Substitutions in a minibinder against a CBS domain-containing protein

The target was a CBS domain-containing protein from the Terrabacteria group.

Target sequence: MDARDVMTREPVTLGPGATLGEAATLMRQEDCGSIPIVEDGRLVGIVTDRDIVIRAVAAGKDPRSTPVSDVMSADPVCIEPGTSLDEAQELMAERQVRRLPVVEDGKLVGILVIGQVARREPDEEQTGETLKEISQPKSGRGSHARG

Starting minibinder sequence: SSASSELTEAWEELLITLAENQADRVEGEEDAEEEKEDFFETLVEAATKAFPDEEERERFRDALERVLFGR

Co-folded model of the target and the binder:
Amino acid sequence: MDARDVMTREPVTLGPGATLGEAATLMRQEDCGSIPIVEDGRLVGIVTDRDIVIRAVAAGKDPRSTPVSDVMSADPVCIEPGTSLDEAQELMAERQVRRLPVVEDGKLVGILVIGQVARREPDEEQTGETLKEISQPKSGRGSHARG
Amino acid sequence: SSASSELTEAWEELLITLAENQADRVEGEEDAEEEKEDFFETLVEAATKAFPDEEERERFRDALERVLFGR
């Protein structure tokens, strides 16, 4: 199964001129910590609650009028519609994100959320756990005493 | 100054909102407490750098503890 098979096709977004307050409100409404920033259909960034905390406070501007473009990540982690759910799950774990924009030719076509990956197949979630065990157990428990 | 106080209040309001959102979002997840602690530390560090007045920093920290941890 690929991202296009389970993704949310009409993701909620903001324009680059939206304020930090609007972003926070939307994060509450959508129960999320990141919002894709879109201009003319194209993904131009992602704003996260962490980005706001770290970057906007340092900027010293009025948060009620500061646009998300001032704090957003302009090179966001994203995937393509043909990305497999296993690859997407690995990427979410590696980058510590729960949501991945799905982009085709620069245009935002959907968003994949961690619940959609976890629900896809019970056996594949179990397989994902097995992959984590393969990366750890034998090397760590075997005690490579060689130094 | 009253301009500095308004900016501090605006930041506090936004950051508290983000903390509330995060706490609600992660509640019930396996890592909820760890995620709240990590976000708390991020918020405190940012506020410590942004709010030079020690009283403002302490007030903000107390508000965060109430919001994230119910204290």
């Amino acid at each position: 199964m690929d991202a296009r098979d389970v993704m949310t096709r009409e993701p909620v977004t903001l324009g680059p001129g939206a304020t930090l307050g609007e972003a926070a409100t939307l994060m509450r409404q959508e129960d999320c910590g990141s919002i894709p920033i879109v201009e003319d259909g194209r993904l131009v960034g992602i704003v996260t609650d962490r980005d706001i905390v770290i970057r906007a406070v340092a900027a010293g501007k009025d948060p009620r009028s500061t646009p998300v473009s001032d704090v957003m990540s302009a090179d966001p982690v994203c995937i393509e519609p043909g990305t497999s759910l296993d690859e997407a799950q690995e990427l979410m774990a590696e980058r510590q994100v729960r949501r991945l924009p799905v982009v085709e030719d620069g245009k935002l076509v959907g968003i994949l959320v961690i619940g959609q990956v976890a629900r896809r197949e019970p056996d594949e979630e179990q397989t994902g756990e097995t992959l984590k065990e393969i990366s750890q157990p034998k090397s760590g428990r075997g005690s490579h005493a060689r130094g | 100054s009253s301009a500095s106080s308004e900016l501090t209040e605006a930041w506090e309001e936004l950051l508290i909102t983000l903390a509330e959102n995060q706490a609600d979002r992660v509640e019930g997840e396996e890592d909820a407490e760890e995620e709240k602690e990590d976000f708390f530390e991020t918020l405190v560090e940012a506020a410590t750098k942004a709010f030079p007045d020690e009283e403002e920093r302490e007030r903000f920290r107390d508000a965060l503890e109430r919001v994230l941890f119910g204290r």

All structures and changes in binding described here were predicted computationally, and none was measured in the laboratory.

Under N21S and T42D, predicted binding to the target was essentially unaffected. In binder helix 1, S21 lay against target R28 as N21 had, but its hydrogen bond moved from the backbone of target A24 to that of M27. In helix 2, D42 replaced a hydrogen bond to target R50 with a salt bridge, while giving up the threonine's packing on target V53 and I54. The starting sequence remained the working design.

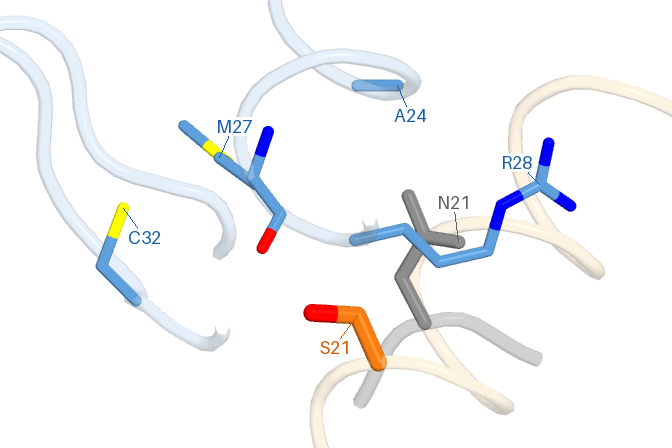
N21S beside target A24, M27, R28 and C32, with the old side chain in gray, the new one in orange and target residues in blue. Here and below, any dashes link polar atoms that lie close in one sampled model; the discussion ignores those that don't recur across predictions.

The mutant carrying L43P and A46T was predicted to be a far looser binder than the working design. Both original residues had rested on target V53 from helix 2, and the mutant could not be placed reliably on the target. Proline probably disrupted the helix, although its effect could not be separated from that of the threonine.

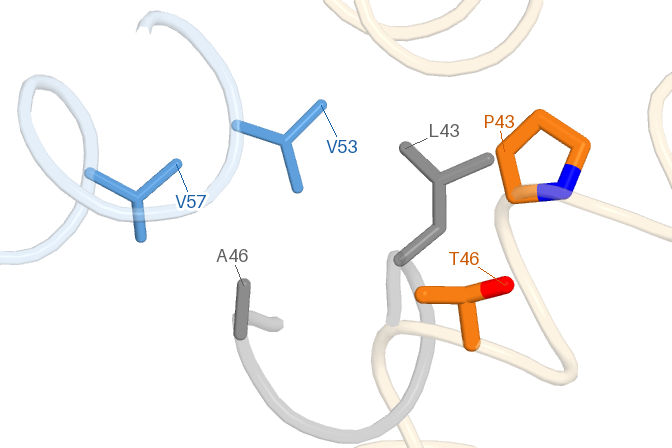
L43P and A46T laid onto the earlier design's pose, with target V53 and V57.

With T42D and K49V introduced, the predicted affinity for the target rose. D42 again formed a salt bridge with target R50, this time keeping contact with I54 while losing V53. Binder K49, in helix 2, had made no stable contact, whereas V49 packed against target V57 and A58. Either the charge pairing or the added nonpolar contact could have helped, and both substitutions were carried into the working design.

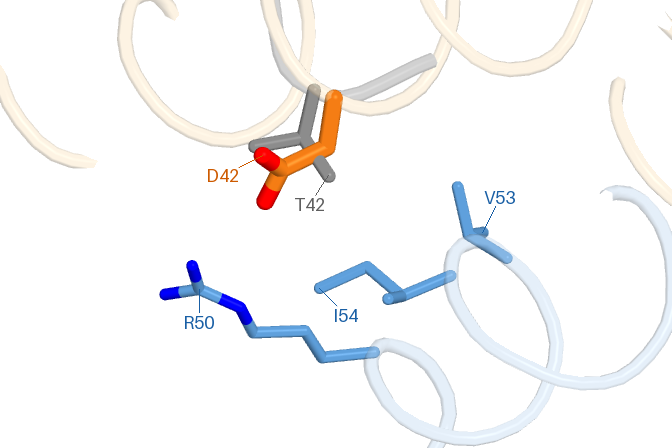
T42D with target R50, V53 and I54.

Under L7R and L14S, modelled binding was far worse. R7 kept the leucine's contact with target D62, but S14 only grazed target A24, where L14 had packed against both A24 and P63. The binder shifted, and its V49 lost contact with target V57. A small polar residue at position 14 probably left a nonpolar patch beneath helix 1 poorly filled. Neither substitution was kept.

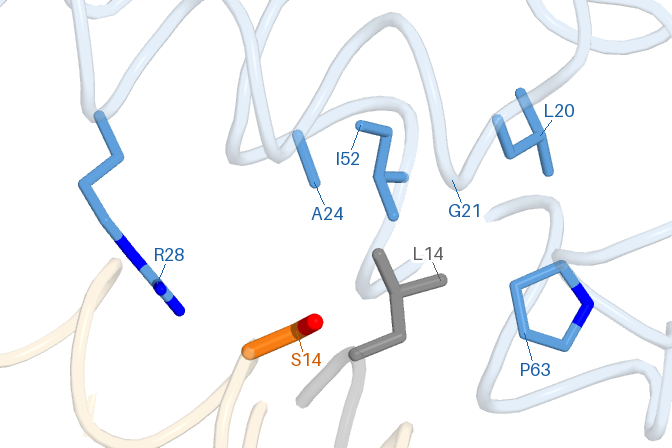
L14S with target L20, A24, I52 and P63 among the surrounding residues.

The combination of A10Y, T17Y and R25Y gave a far looser predicted binder than the working design. Along helix 1, A10 had sat against target P63 and R64, and T17 had hydrogen-bonded to target R28. R25 had formed a salt bridge with target D49 and hydrogen bonds to the target backbone at C32 and R146. No dependable binding arrangement emerged for the mutant, so crowding by the rings and loss of the arginine were both possible causes.

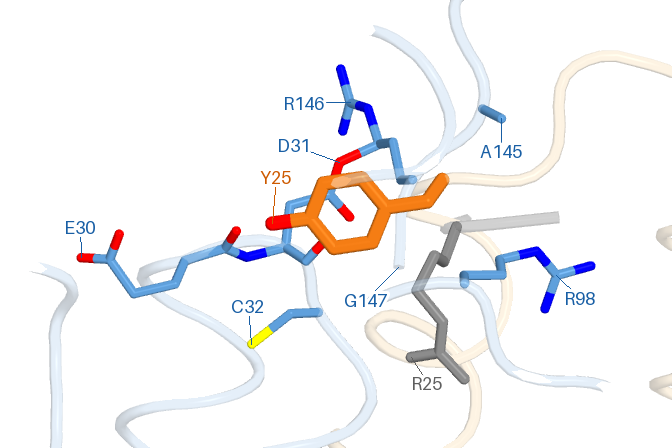
R25Y laid onto the earlier design's pose, near target D31, C32, R98 and R146.

With L18A, R25Q and A50K introduced, the computed affinity fell sharply. L18 had packed from helix 1 against target A24, D49 and I52, R25 had paired with target D49, and A50 had lightly touched target V57. The mutant's position on the target was uncertain. Removing nonpolar bulk and a complementary charge together plausibly weakened the hold of helix 1, but no single substitution could be blamed.

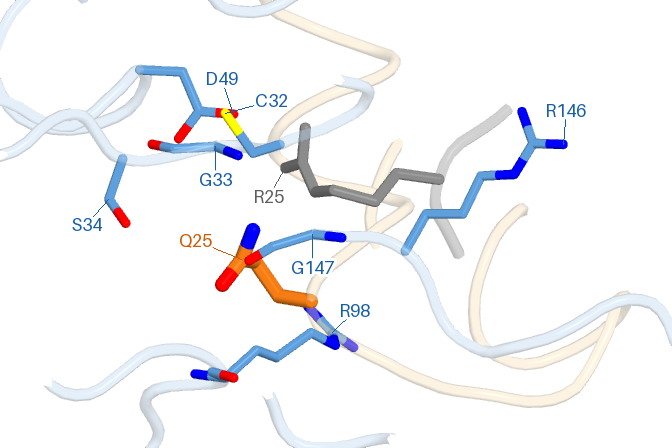
R25Q laid onto the earlier design's pose, near target C32, G33, D49 and R146.

Under F39Y alone, predicted binding was worse. F39, in helix 2, had packed against target D49 and V53, and the tyrosine retained only the V53 contact. The two side chains differ by just a hydroxyl group, which suggested that this site accommodated the extra length or polarity poorly. Phenylalanine was retained.

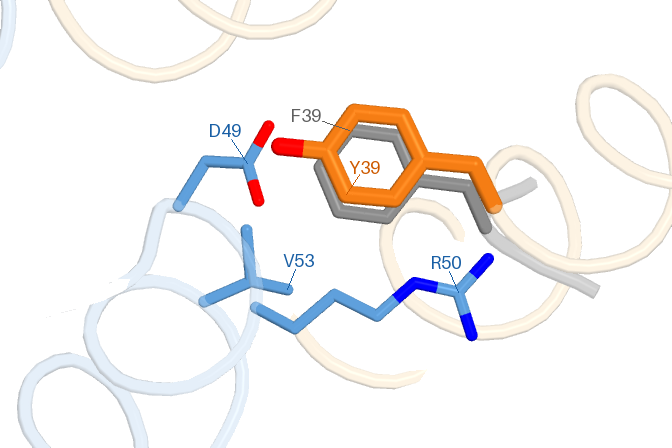
F39Y with target D49, R50 and V53.

The L18I, E29S and L43A mutant was modelled as a far looser binder than the working design. I18 kept the leucine's contacts with target A24, D49 and I52 and added V53. In the binder loop, S29 lost the salt bridge to target R98, and in helix 2, A43 scarcely reached target V53. Packing of binder F39 on target D49 and of binder V49 on target V57 also disappeared. Helix 2 may have been less well seated, although a cost from the β-branched isoleucine could not be excluded.

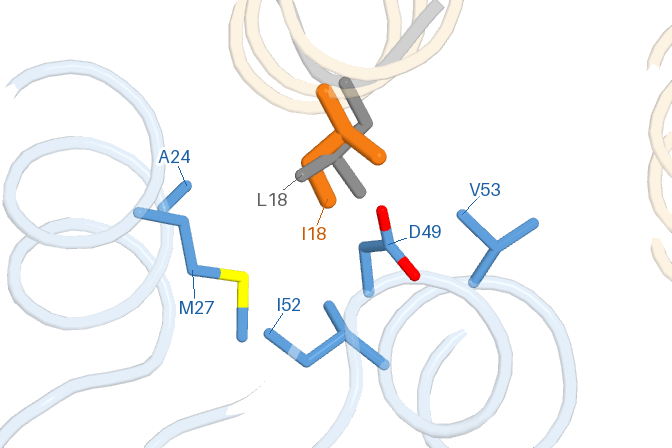
L18I with target A24, M27, D49, I52 and V53.

With F39N introduced, the predicted affinity fell. The asparagine made no lasting contact in place of the ring's packing on target D49 and V53. New contacts elsewhere, including a salt bridge from binder E29 to target R146, evidently did not compensate. Together with F39Y, this pointed to a preference for a large, wholly nonpolar side chain at position 39.

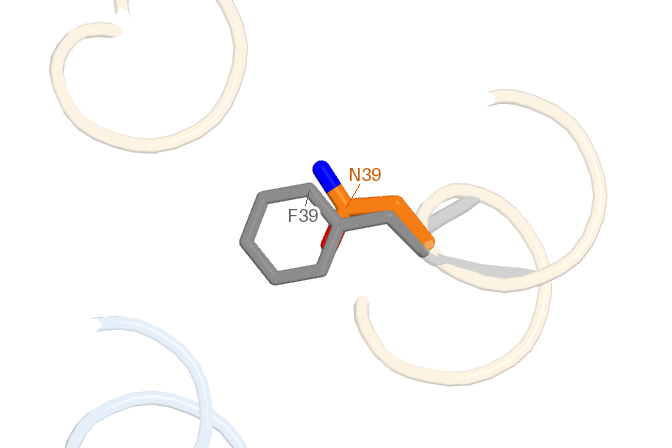
F39N, with the old binder laid onto the new pose and no target residue near enough to be drawn.

Under N21E, computed binding was about the same. E21 kept the contact with target R28 and added M27, but brought a negative charge close to target D49. Helix 1 gained some packing elsewhere, while binder R25 lost its hydrogen bond to the backbone of target C32. Gains and losses may have cancelled, and the substitution was not adopted.

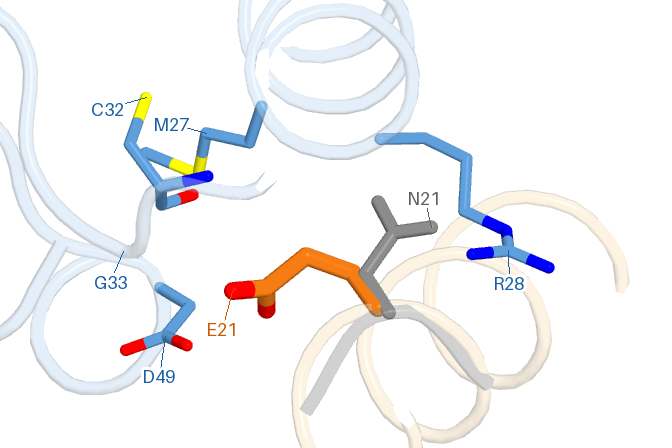
N21E, with the old binder laid onto the new pose, near target M27, R28, C32 and D49.

Combining L7F, L18M and R25V produced a far looser predicted binder than the working design. Position 7 moved from target D62 to G60 and K61, and M18 touched the same target residues as L18. V25 lay against target D31 and C32 but could supply neither the salt bridge to target D49 nor the arginine's hydrogen bonds. Loss of these polar interactions was the likeliest explanation, though this mutant did not isolate it.

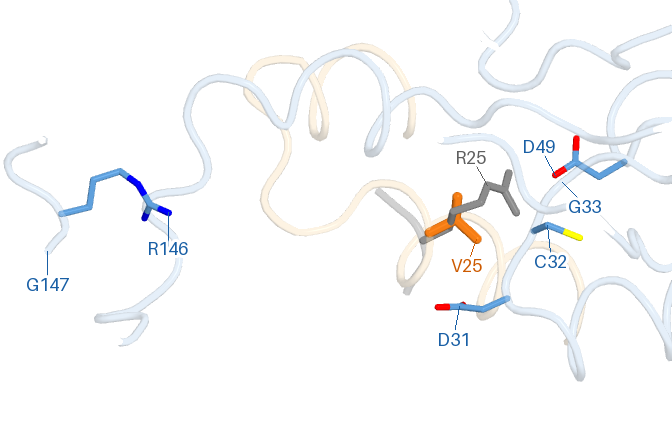
R25V near target D31, C32, G33, D49 and R146.

With E20L and L43E introduced, the modelled affinity fell. In helix 1, L20 lost the glutamate's salt bridge to target R28 and found no steady partner. E43 still touched target V53, but set a carboxylate against a nonpolar side chain, where shedding water is costly. Either change could have outweighed the packing gained elsewhere, and neither was kept.

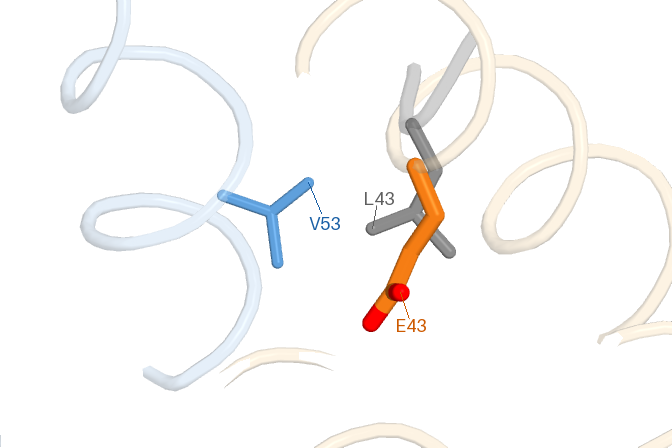
L43E with target V53.

Under L18Y and E29F, predicted binding was far worse. Y18 left the leucine's site among target A24, D49 and I52 and lay on V53, while F29 exchanged the salt bridge with target R98 for contact with R141. The binder as a whole adopted a different pose, possibly because tyrosine was too large for the space that leucine had filled.

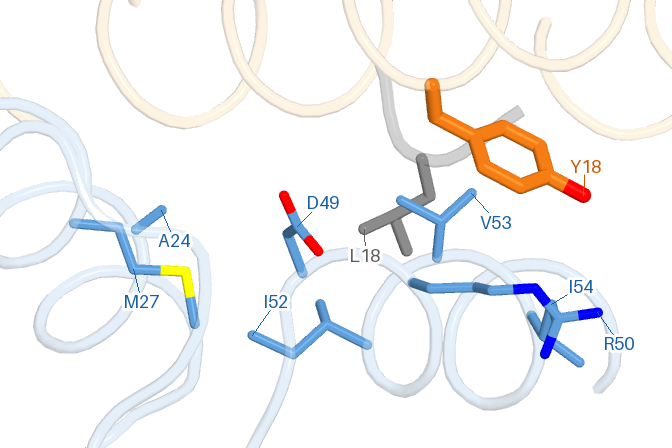
L18Y near target A24, D49, I52 and V53.

The single mutant R25K was predicted to be a far looser binder than the working design. Lysine preserved the positive charge and touched target C32 and G33, yet lost the salt bridge with target D49 and the hydrogen bonds to the backbone of C32 and R146. Charge alone therefore seemed insufficient. The longer reach of arginine and its flat guanidinium group, which donates hydrogen bonds in several directions, probably let it engage the carboxylate and the backbone at once. This agreed with the poor results of every mutant that had replaced R25.

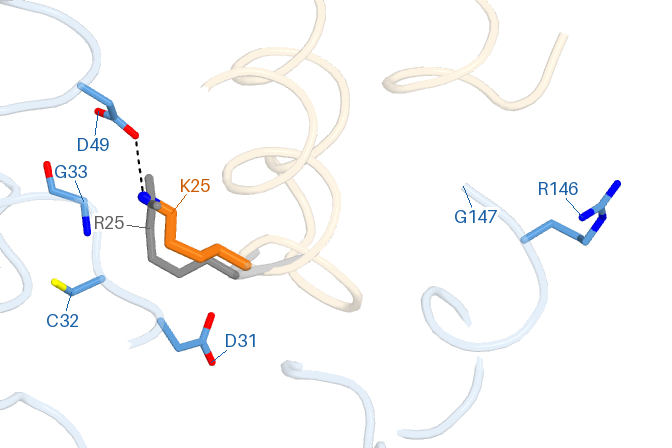
R25K near target D31, C32, G33, D49 and R146.

With W11N introduced, the predicted affinity rose. W11, in helix 1, had packed against target A56, V57, K61 and P63 and hydrogen-bonded to the K61 backbone, whereas N11 touched only P63. These local losses did not explain the improvement. Elsewhere, binder E6 gained a salt bridge with target R64, and binder L14 and A46 reached target I52 and A58, respectively, although binder A10 lost target P63 and binder V49 lost target V57. Removing the bulky indole may have let the helices settle more favorably. W11N entered the working design.

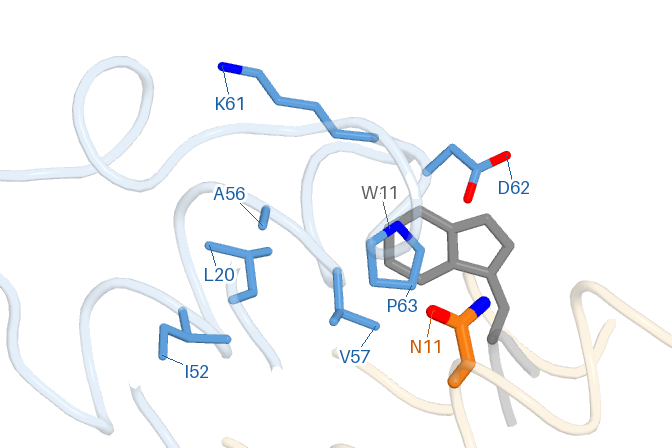
W11N near target A56, V57, K61 and P63.

Under N11S, modelled binding was essentially unchanged. Serine only brushed target V57 and P63, where asparagine had packed on P63. Binder L15 gained contact with target V53, and binder D31 formed a salt bridge with target R98. Position 11 appeared to accept either small polar residue, and the working design kept N11.

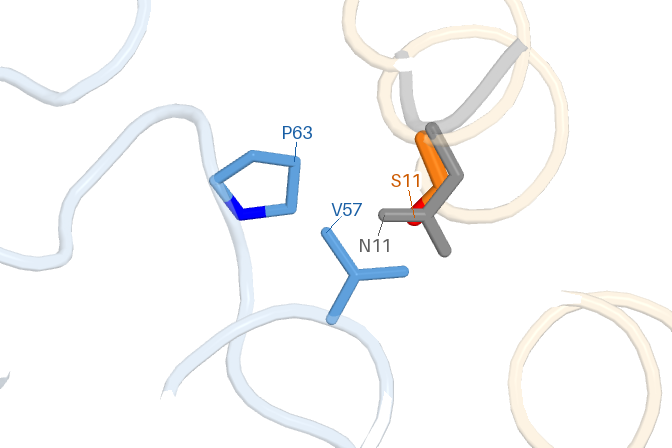
N11S with target V57 and P63.

The L7Q, N11S and E29R mutant was predicted to be a tighter binder than the working design. Q7 preserved the contact with target D62 and added a hydrogen bond to the backbone of target G60. S11 again made only glancing contact, and binder L15 again reached target V53, while binder L14 lost target P63. R29 lay against target R98, replacing a salt bridge with a close approach of like charges, and binder E35 also lost its bridge to R98. Because N11S alone had been neutral and the charge reversal looked unfavorable, the Q7 hydrogen bond was a plausible source of the gain, but it was not tested separately. All three substitutions were kept.

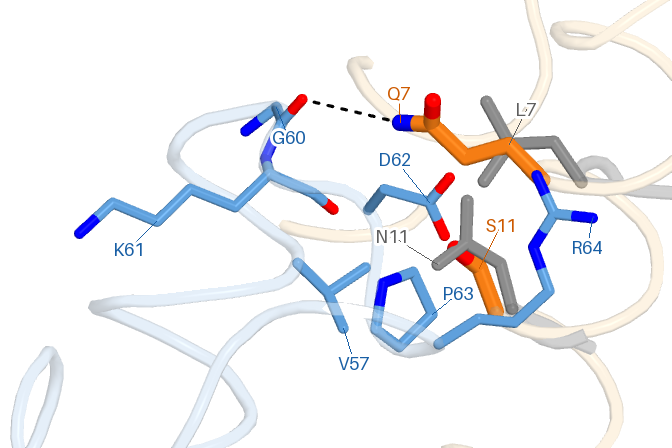
L7Q and N11S near target V57, G60, D62 and P63.

This mutant was the best design overall. It differed from the start by L7Q, W11S, E29R, T42D and K49V, and was predicted to bind far better, with a confidently modelled interface.

Final sequence: SSASSEQTEASEELLITLAENQADRVEGREDAEEEKEDFFEDLVEAATVAFPDEEERERFRDALERVLFGR

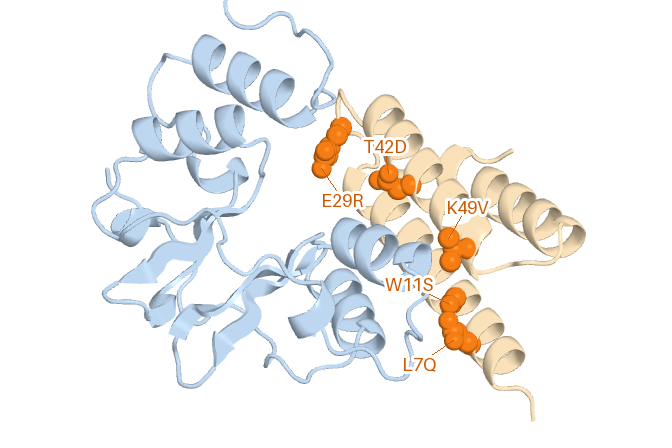
The final complex, with the target in pale blue, the binder in pale orange and side chains that differ from the start as orange spheres.

Taken together, the predictions favored an arginine at binder position 25, paired with target D49 and the backbone of C32, beside a nonpolar face built from both helices. On that face, binder L14, L15 and L18 covered target L20, A24, I52, V53 and V57, while binder F39 and L43 converged on target V53. Single substitutions supported R25 and F39 directly, whereas the case for leucine at 14, 18 and 43 rested on combined mutants. Around this core, the favored design had a small polar residue at 11, a glutamine at 7 reaching the target backbone, acidic residues at 6 and 42 facing target R64 and R50, and small nonpolar residues at 46 and 49 near target A58. Binder position 21 tolerated change, and a salt bridge from position 29 was dispensable. The predictions argued against replacing R25, even with lysine, adding polarity at 39 or keeping tryptophan at 11. With less certainty, they also disfavored shrinking or reshaping the core leucines and placing proline or a negative charge at 43.